The target is a bacterial (S)-ureidoglycine aminohydrolase cupin domain-containing protein.

Target sequence: MNPVPLHRESVVPQTSRPDPSRLVAGDPVHTTWNVEERGALFAGIWQSTPGKWRVAYDEWEYVHILSGHSVLTDDQGSETVLKTGDRWIIRPGFSGTWEVIETTVKDYVILA

Starting minibinder, 72 residues: MKVEIQGFEFDAFALNDETAVVSLHRRADIFKFIRWAQENKGSPEMREAKRRLEEVRKLFGLPKIEMYFDSV

Folding the sequences together gives this model.
Amino acid sequence: MNPVPLHRESVVPQTSRPDPSRLVAGDPVHTTWNVEERGALFAGIWQSTPGKWRVAYDEWEYVHILSGHSVLTDDQGSETVLKTGDRWIIRPGFSGTWEVIETTVKDYVILA
Amino acid sequence: MKVEIQGFEFDAFALNDETAVVSLHRRADIFKFIRWAQENKGSPEMREAKRRLEEVRKLFGLPKIEMYFDSV
Repeated sequence: MNPVPLHRESVVPQTSRPDPSRLVAGDPVHTTWNVEERGALFAGIWQSTPGKWRVAYDEWEYVHILSGHSVLTDDQGSETVLKTGDRWIIRPGFSGTWEVIETTVKDYVILA
Repeated sequence: MKVEIQGFEFDAFALNDETAVVSLHRRADIFKFIRWAQENKGSPEMREAKRRLEEVRKLFGLPKIEMYFDSV
């Protein structure tokens, strides 16, 4: 089984927007390059332009911020700042908002 | 309410008095649907998905229907 590069060039991306019932501010446009799918494991690259929307995680996610500036805020008001080079694990049960202040690009590994 | 399109289960609801929405919220479903859509661009299966979407619009009795995926 050959290693695969985790690169945007290797896949055709898909664009999307948050469900309108979850949108808080702006008109964020999401672009997803899903490079690998193996059972319930997904790995790829994601980009969002500025905006803010509600999120609720059923999944485990490792995230590595490649560029930009975003803030996750939980339902208790606790903030996690996401800037270039930051690495985080978002656990199932996280509920709150994702705000993109500057266009943000991340690597992800998601276990659904 | 839940609706099925090409084996994928969407949440369906009236957004307002003009637009119905079908939405996928679970990331595994979103990823799989996106892959399916890319693999089936221009296919008979995609035409059937669009016909099914129109059926859902008619079920709500609204002039518009839109499809959304939550962010990954």

Every structure and outcome described here is a computational prediction, not a measurement.

Trial 1 examines Q38E, in helix 1 of the binder, where Q38 hydrogen-bonds to the backbone of target V12. Predicted binding is essentially unaffected, and the starting design remains the running best. The glutamate bonds to target Q14 instead, so one polar contact probably just replaces another.

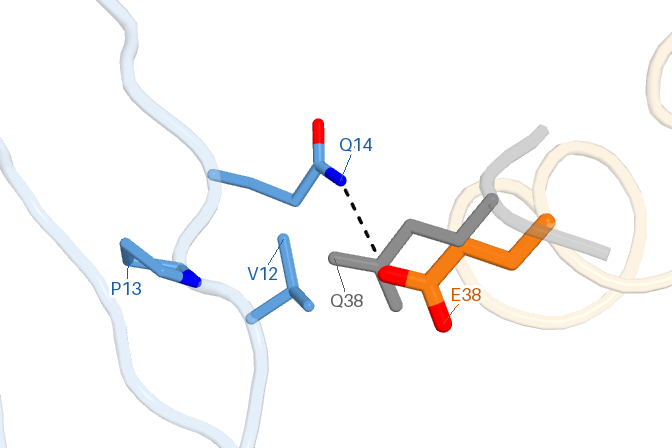
Q38E beside target V12, P13 and Q14, with the old side chain gray, the new one orange and target residues blue. Dashes in these pictures mark polar contacts in a single prediction; the text counts only contacts that most of the models share.

Trial 2 replaces the same glutamine, bonded to target V12, with a nonpolar residue: Q38M. The swap is neutral for predicted binding and is not kept. Methionine rests against V12, while binder V72 loses its backbone hydrogen bond to target K106. Position 38 appears to accept polar and nonpolar contacts alike.

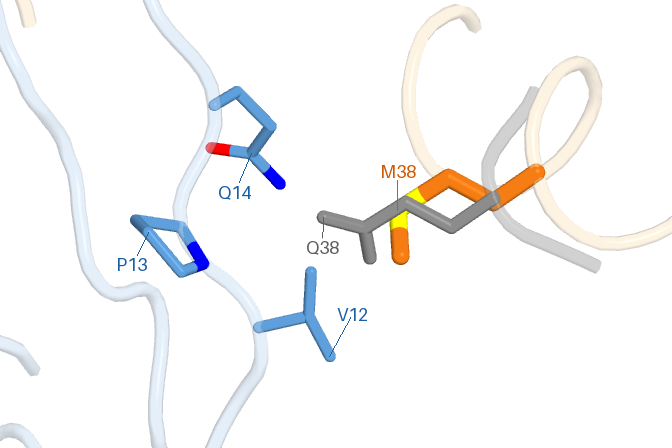
Q38M with target V12, P13 and Q14.

Trial 3 is F31K, in helix 1, where the phenylalanine lies against target N34, F42, Y108 and I110. Modelled binding suffers, and F31 stays. The variant cannot be placed reliably on the target, but a charged side chain is likely a poor match for this largely hydrophobic patch.

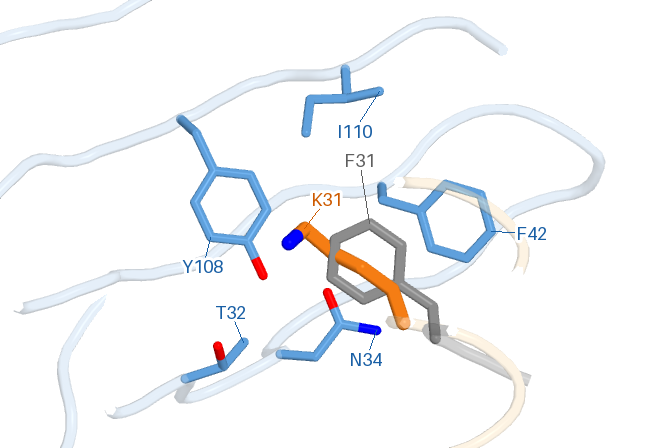
F31K with target N34, F42, Y108 and I110.

Trial 4 makes R27Y, also in helix 1. The arginine touches target Y57, E59 and I110, makes a backbone hydrogen bond to E59, and forms a salt bridge with E61 close to the target's positive K106. Incorporating R27Y is expected to reduce affinity, so it is dropped. No dependable bound structure emerges. A rigid ring may fit badly where a flexible chain lay.

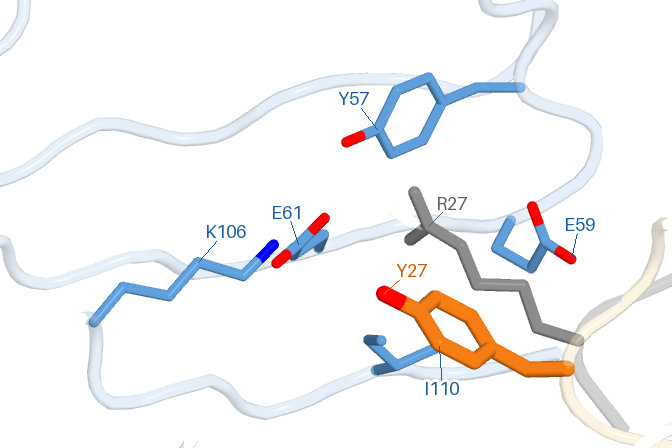
R27Y with target Y57, E59, E61, K106 and I110.

Trial 5 examines V72L at the binder's C terminus, where the valine's backbone hydrogen-bonds to target K106. Computed binding is about the same, and V72 is retained. Leucine reaches target W46, W53 and W98, and binder F31 and D70 gain contacts with target T32 and D19, respectively. The contacts do not explain why this brings no benefit.

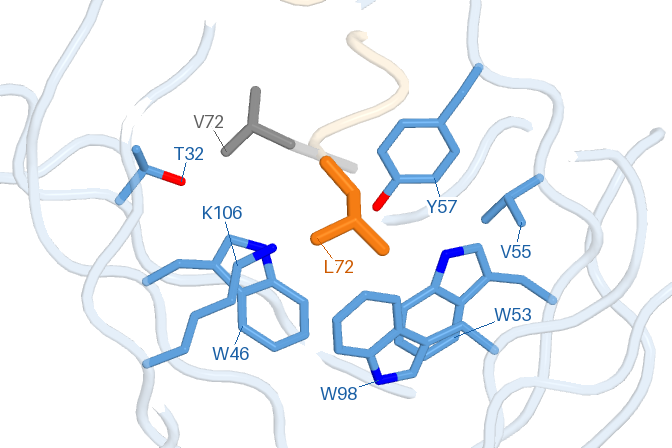
V72L with target W46, W53, W98 and K106.

Trial 6 is F69E, in strand 4, where the ring leans on target S16. The swap is highly unfavorable for predicted binding and is discarded. The model finds no convincing placement for the variant. The contact with S16 hardly accounts for so large a loss, so the phenylalanine may also support the binder's own fold.

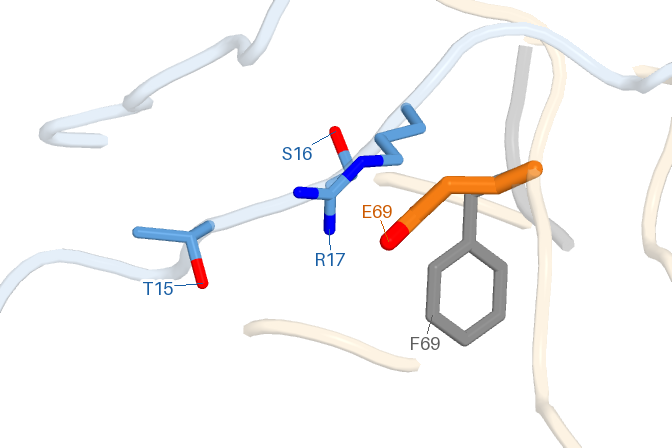
F69E with target T15, S16 and R17.

Trial 7 makes S23Y in strand 3, where the serine hydrogen-bonds to target D19. With this swap, modelled binding suffers greatly, and the serine stays. The bound arrangement is uncertain, but a plausible reason is that the space beside D19 admits only a small side chain.

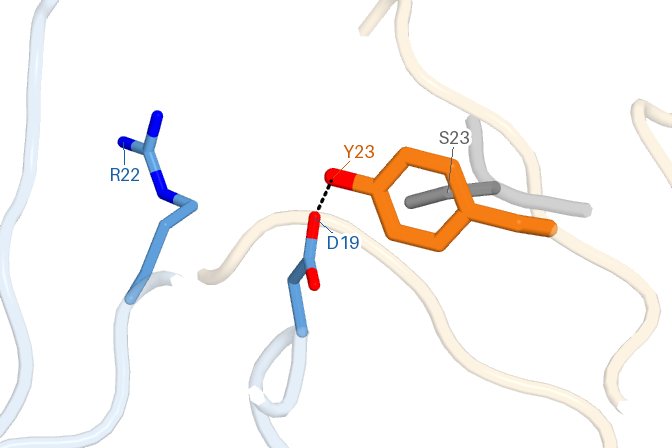
S23Y with target D19 and R22.

Trial 8 is H25E, in the loop before helix 1. The histidine touches target D19 and R22 and hydrogen-bonds to the latter. Incorporating H25E is predicted to reduce affinity, and it is set aside. There is no trustworthy complex to inspect. Glutamate could attract R22, but repulsion from D19 or loss of the ring's fit may outweigh that.

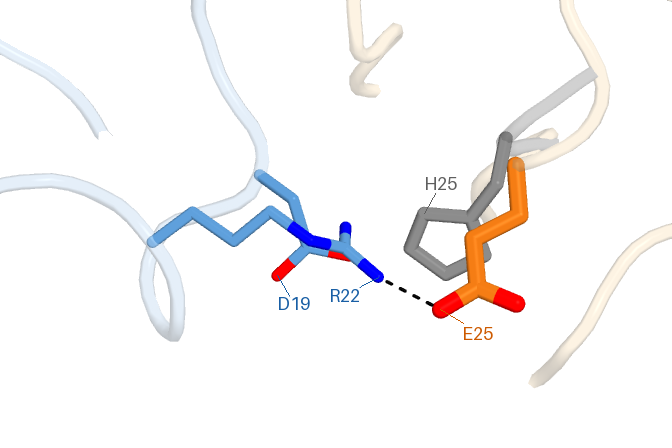
H25E with target D19 and R22.

Trial 9 examines F13Y in strand 2, where the phenylalanine sits against target D19. Predicted binding is enhanced, and this variant becomes the running best. Tyrosine keeps that contact, touches target S21, and hydrogen-bonds to D19 and the S21 backbone, although binder H25 loses its bond to target R22. The added hydroxyl probably suits this polar stretch while the ring preserves the packing.

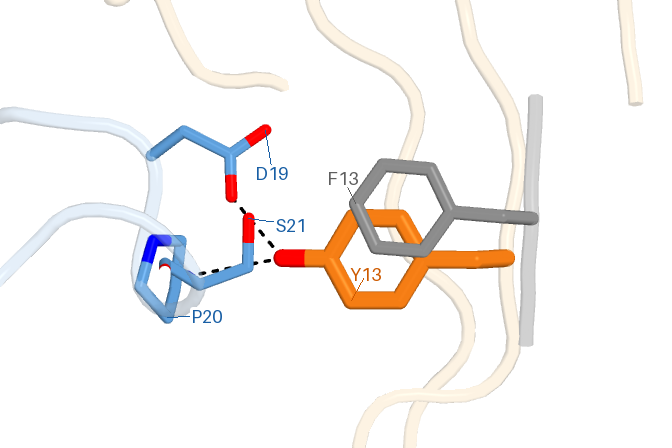
F13Y with target D19, P20 and S21.

Trial 10 adds F31L to that design, replacing the ring that meets target N34, F42, Y108 and I110. The swap is favorable for predicted binding and joins F13Y in the running best. Leucine keeps all but I110 and makes a backbone hydrogen bond to N34. Binder R27, A28 and K32 gain contacts with target E61, E59 and F42, respectively, while binder Y13 lets go of target S21 and binder V72 loses a bond to target W46. A smaller hydrophobic side chain may let helix 1 settle more closely.

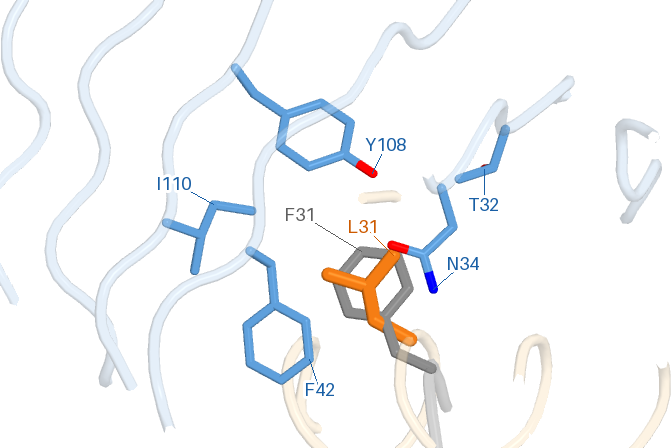
F31L with target N34, F42, Y108 and I110.

Trial 11 is H25K, at the loop histidine that still rests on target D19 and R22. Computed binding suffers, so H25 remains. Lysine forms a salt bridge with D19 but brings its positive charge near R22, and several contacts elsewhere disappear, including the bond from binder A28 to target E59. With opposite target charges side by side, either charge at position 25 probably meets some repulsion.

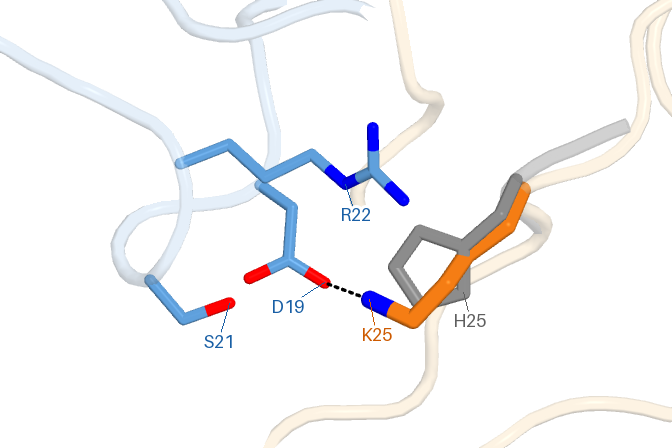
H25K with target D19, S21 and R22.

Trial 12 makes R27L. In the running best, this arginine forms salt bridges with target E59 and E61 and lies along Y57 and I110. Incorporating R27L is expected to reduce affinity sharply, and it is not carried forward. The variant has no well-defined position on the target. A branched, nonpolar side chain may crowd the glutamates and shield them from water without balancing their charge.

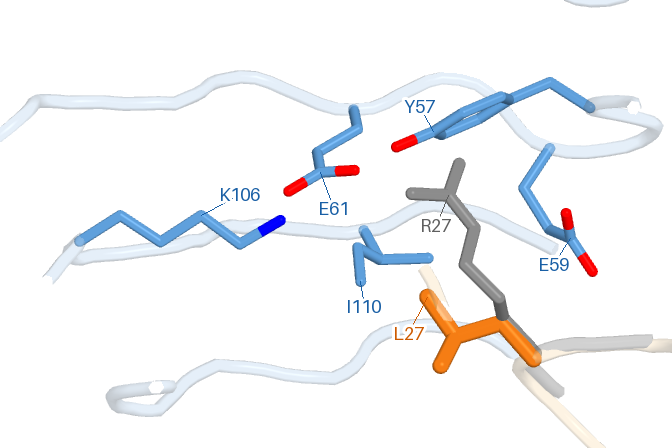
R27L with target Y57, E59, E61, K106 and I110.

Trial 13 examines R35L in helix 1, where the arginine lies against target E37 and forms a salt bridge with it. Modelled binding is diminished, and R35 stays. Leucine still touches E37 but cannot pair with its charge, and binder D70 now sits near the similarly charged target D19. The missing salt bridge is the likeliest cause.

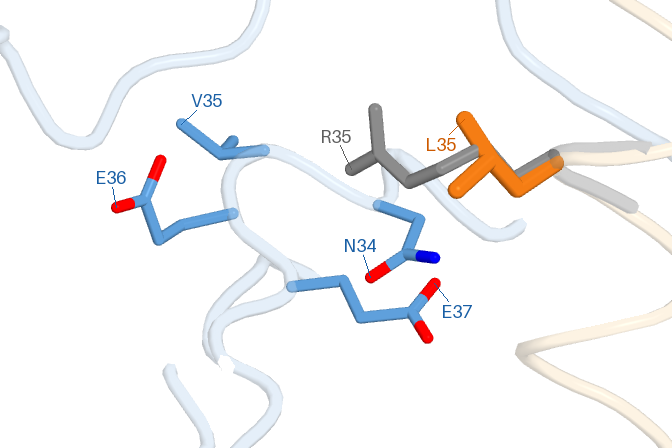
R35L with target N34, V35, E36 and E37.

Trial 14 is I34F, at a helix 1 position touching target Q14 and T32. The swap is favorable for computed binding and enters the running best alongside F13Y and F31L. Phenylalanine meets the same residues, while binder R27, A28 and S71 each give up some contact. The broader ring may cover this surface better, though the contacts alone do not explain the gain.

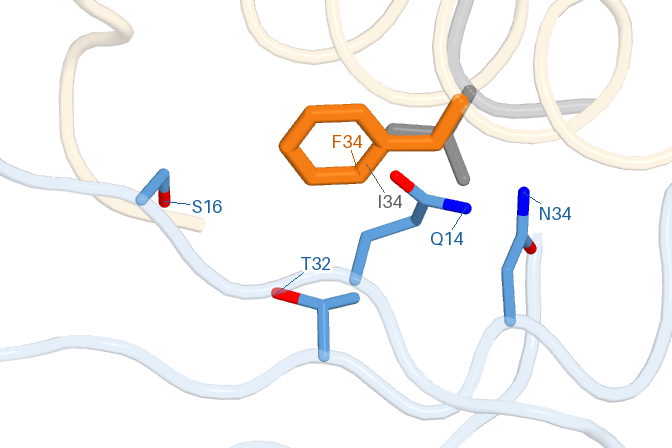
I34F with target Q14, S16, T32 and N34.

Trial 15 makes L15M in strand 2, where the leucine rests on target P20. Predicted binding is largely unaffected, and the running best keeps L15. Methionine covers the same proline, which suggests that either medium-sized nonpolar side chain will do.

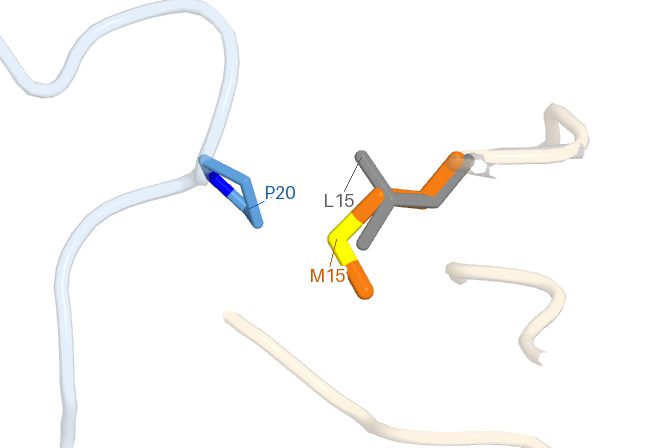
L15M with target P20.

Trial 16 is R27A, which trims away the side chain that pairs with target E59 and E61 and touches Y57 and I110, close to K106. Incorporating R27A is not expected to alter affinity appreciably, and R27 stays. Alanine touches only E59. Binder R26, D70 and S71 gain contacts, while K32 and V72 lose some. Arginine's salt bridges may be offset by repulsion from K106, so the losses with tyrosine and leucine probably reflect ill-fitting bulk more than missing charge.

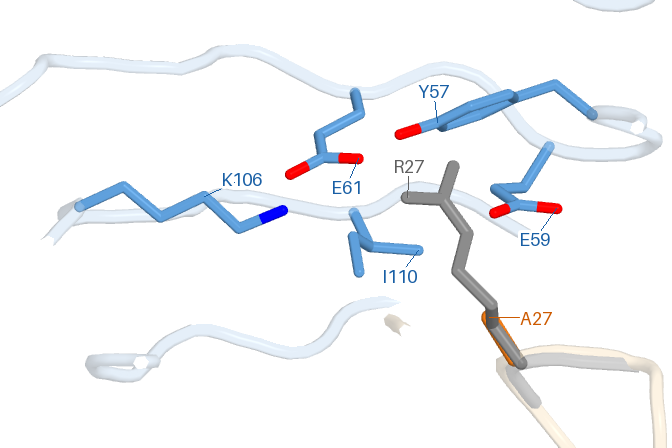
R27A with target Y57, E59, E61, K106 and I110.

Trial 17 examines S23K, at the strand 3 serine that touches and hydrogen-bonds to target D19. Predicted binding is greatly diminished, and the swap is rejected. Lysine makes a salt bridge with D19 but lies near the target's positive R22. Binder Y13 and H25 no longer press against D19, and H25 loses the bond to R22 that it has in the running best. As with tyrosine, a large residue here seems to disrupt a closely fitted cluster.

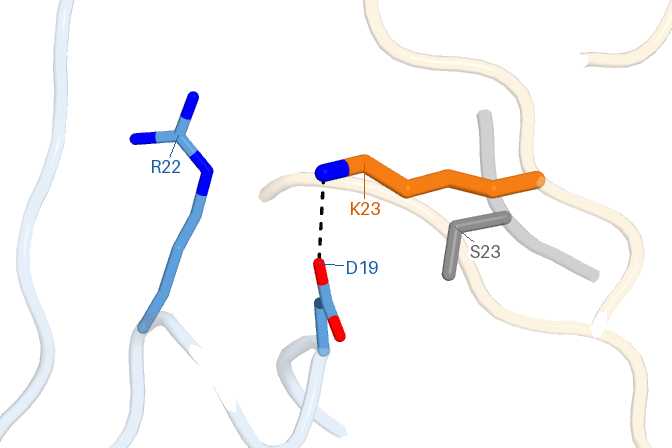
S23K with target D19 and R22.

The best design overall carries F13Y, F31L and I34F. It is predicted to bind far better than the start, and its interface is modelled with confidence.

Final sequence: MKVEIQGFEFDAYALNDETAVVSLHRRADILKFFRWAQENKGSPEMREAKRRLEEVRKLFGLPKIEMYFDSV

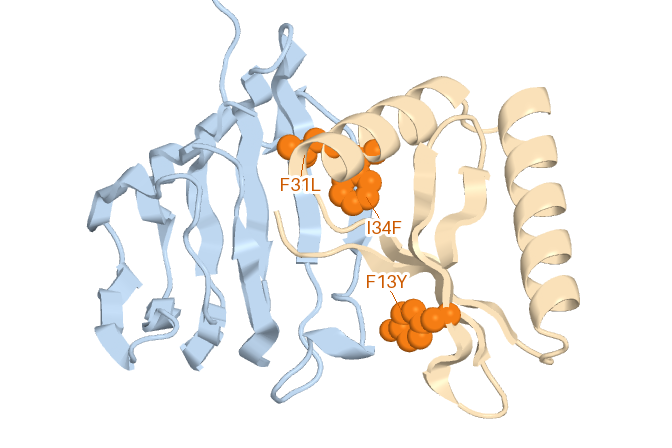
The final complex, with the target pale blue, the binder pale orange and the side chains changed by F13Y, F31L and I34F as orange spheres.

Around target D19 and R22, the predictions favor a snug set of uncharged hydrogen-bonding side chains on the binder: tyrosine at 13, a small serine at 23 and histidine at 25. Nearby, leucine or methionine at 15 covers target P20, and phenylalanine at 69, against target S16, is strongly preferred to glutamate.

Along helix 1, they favor leucine at 31 against target F42 and Y108, phenylalanine at 34 over target Q14 and T32, and arginine at 35 opposite target E37. Binder position 27 takes either arginine or alanine, and positions 38 and 72 tolerate the swaps tried.

The changes to avoid, according to the predictions, are large side chains at 23, a charge of either sign at 25, bulky uncharged residues at 27, lysine at 31, loss of the positive charge at 35 and glutamate at 69. A new salt bridge to target D19 is not expected to help if it also puts a positive charge beside R22.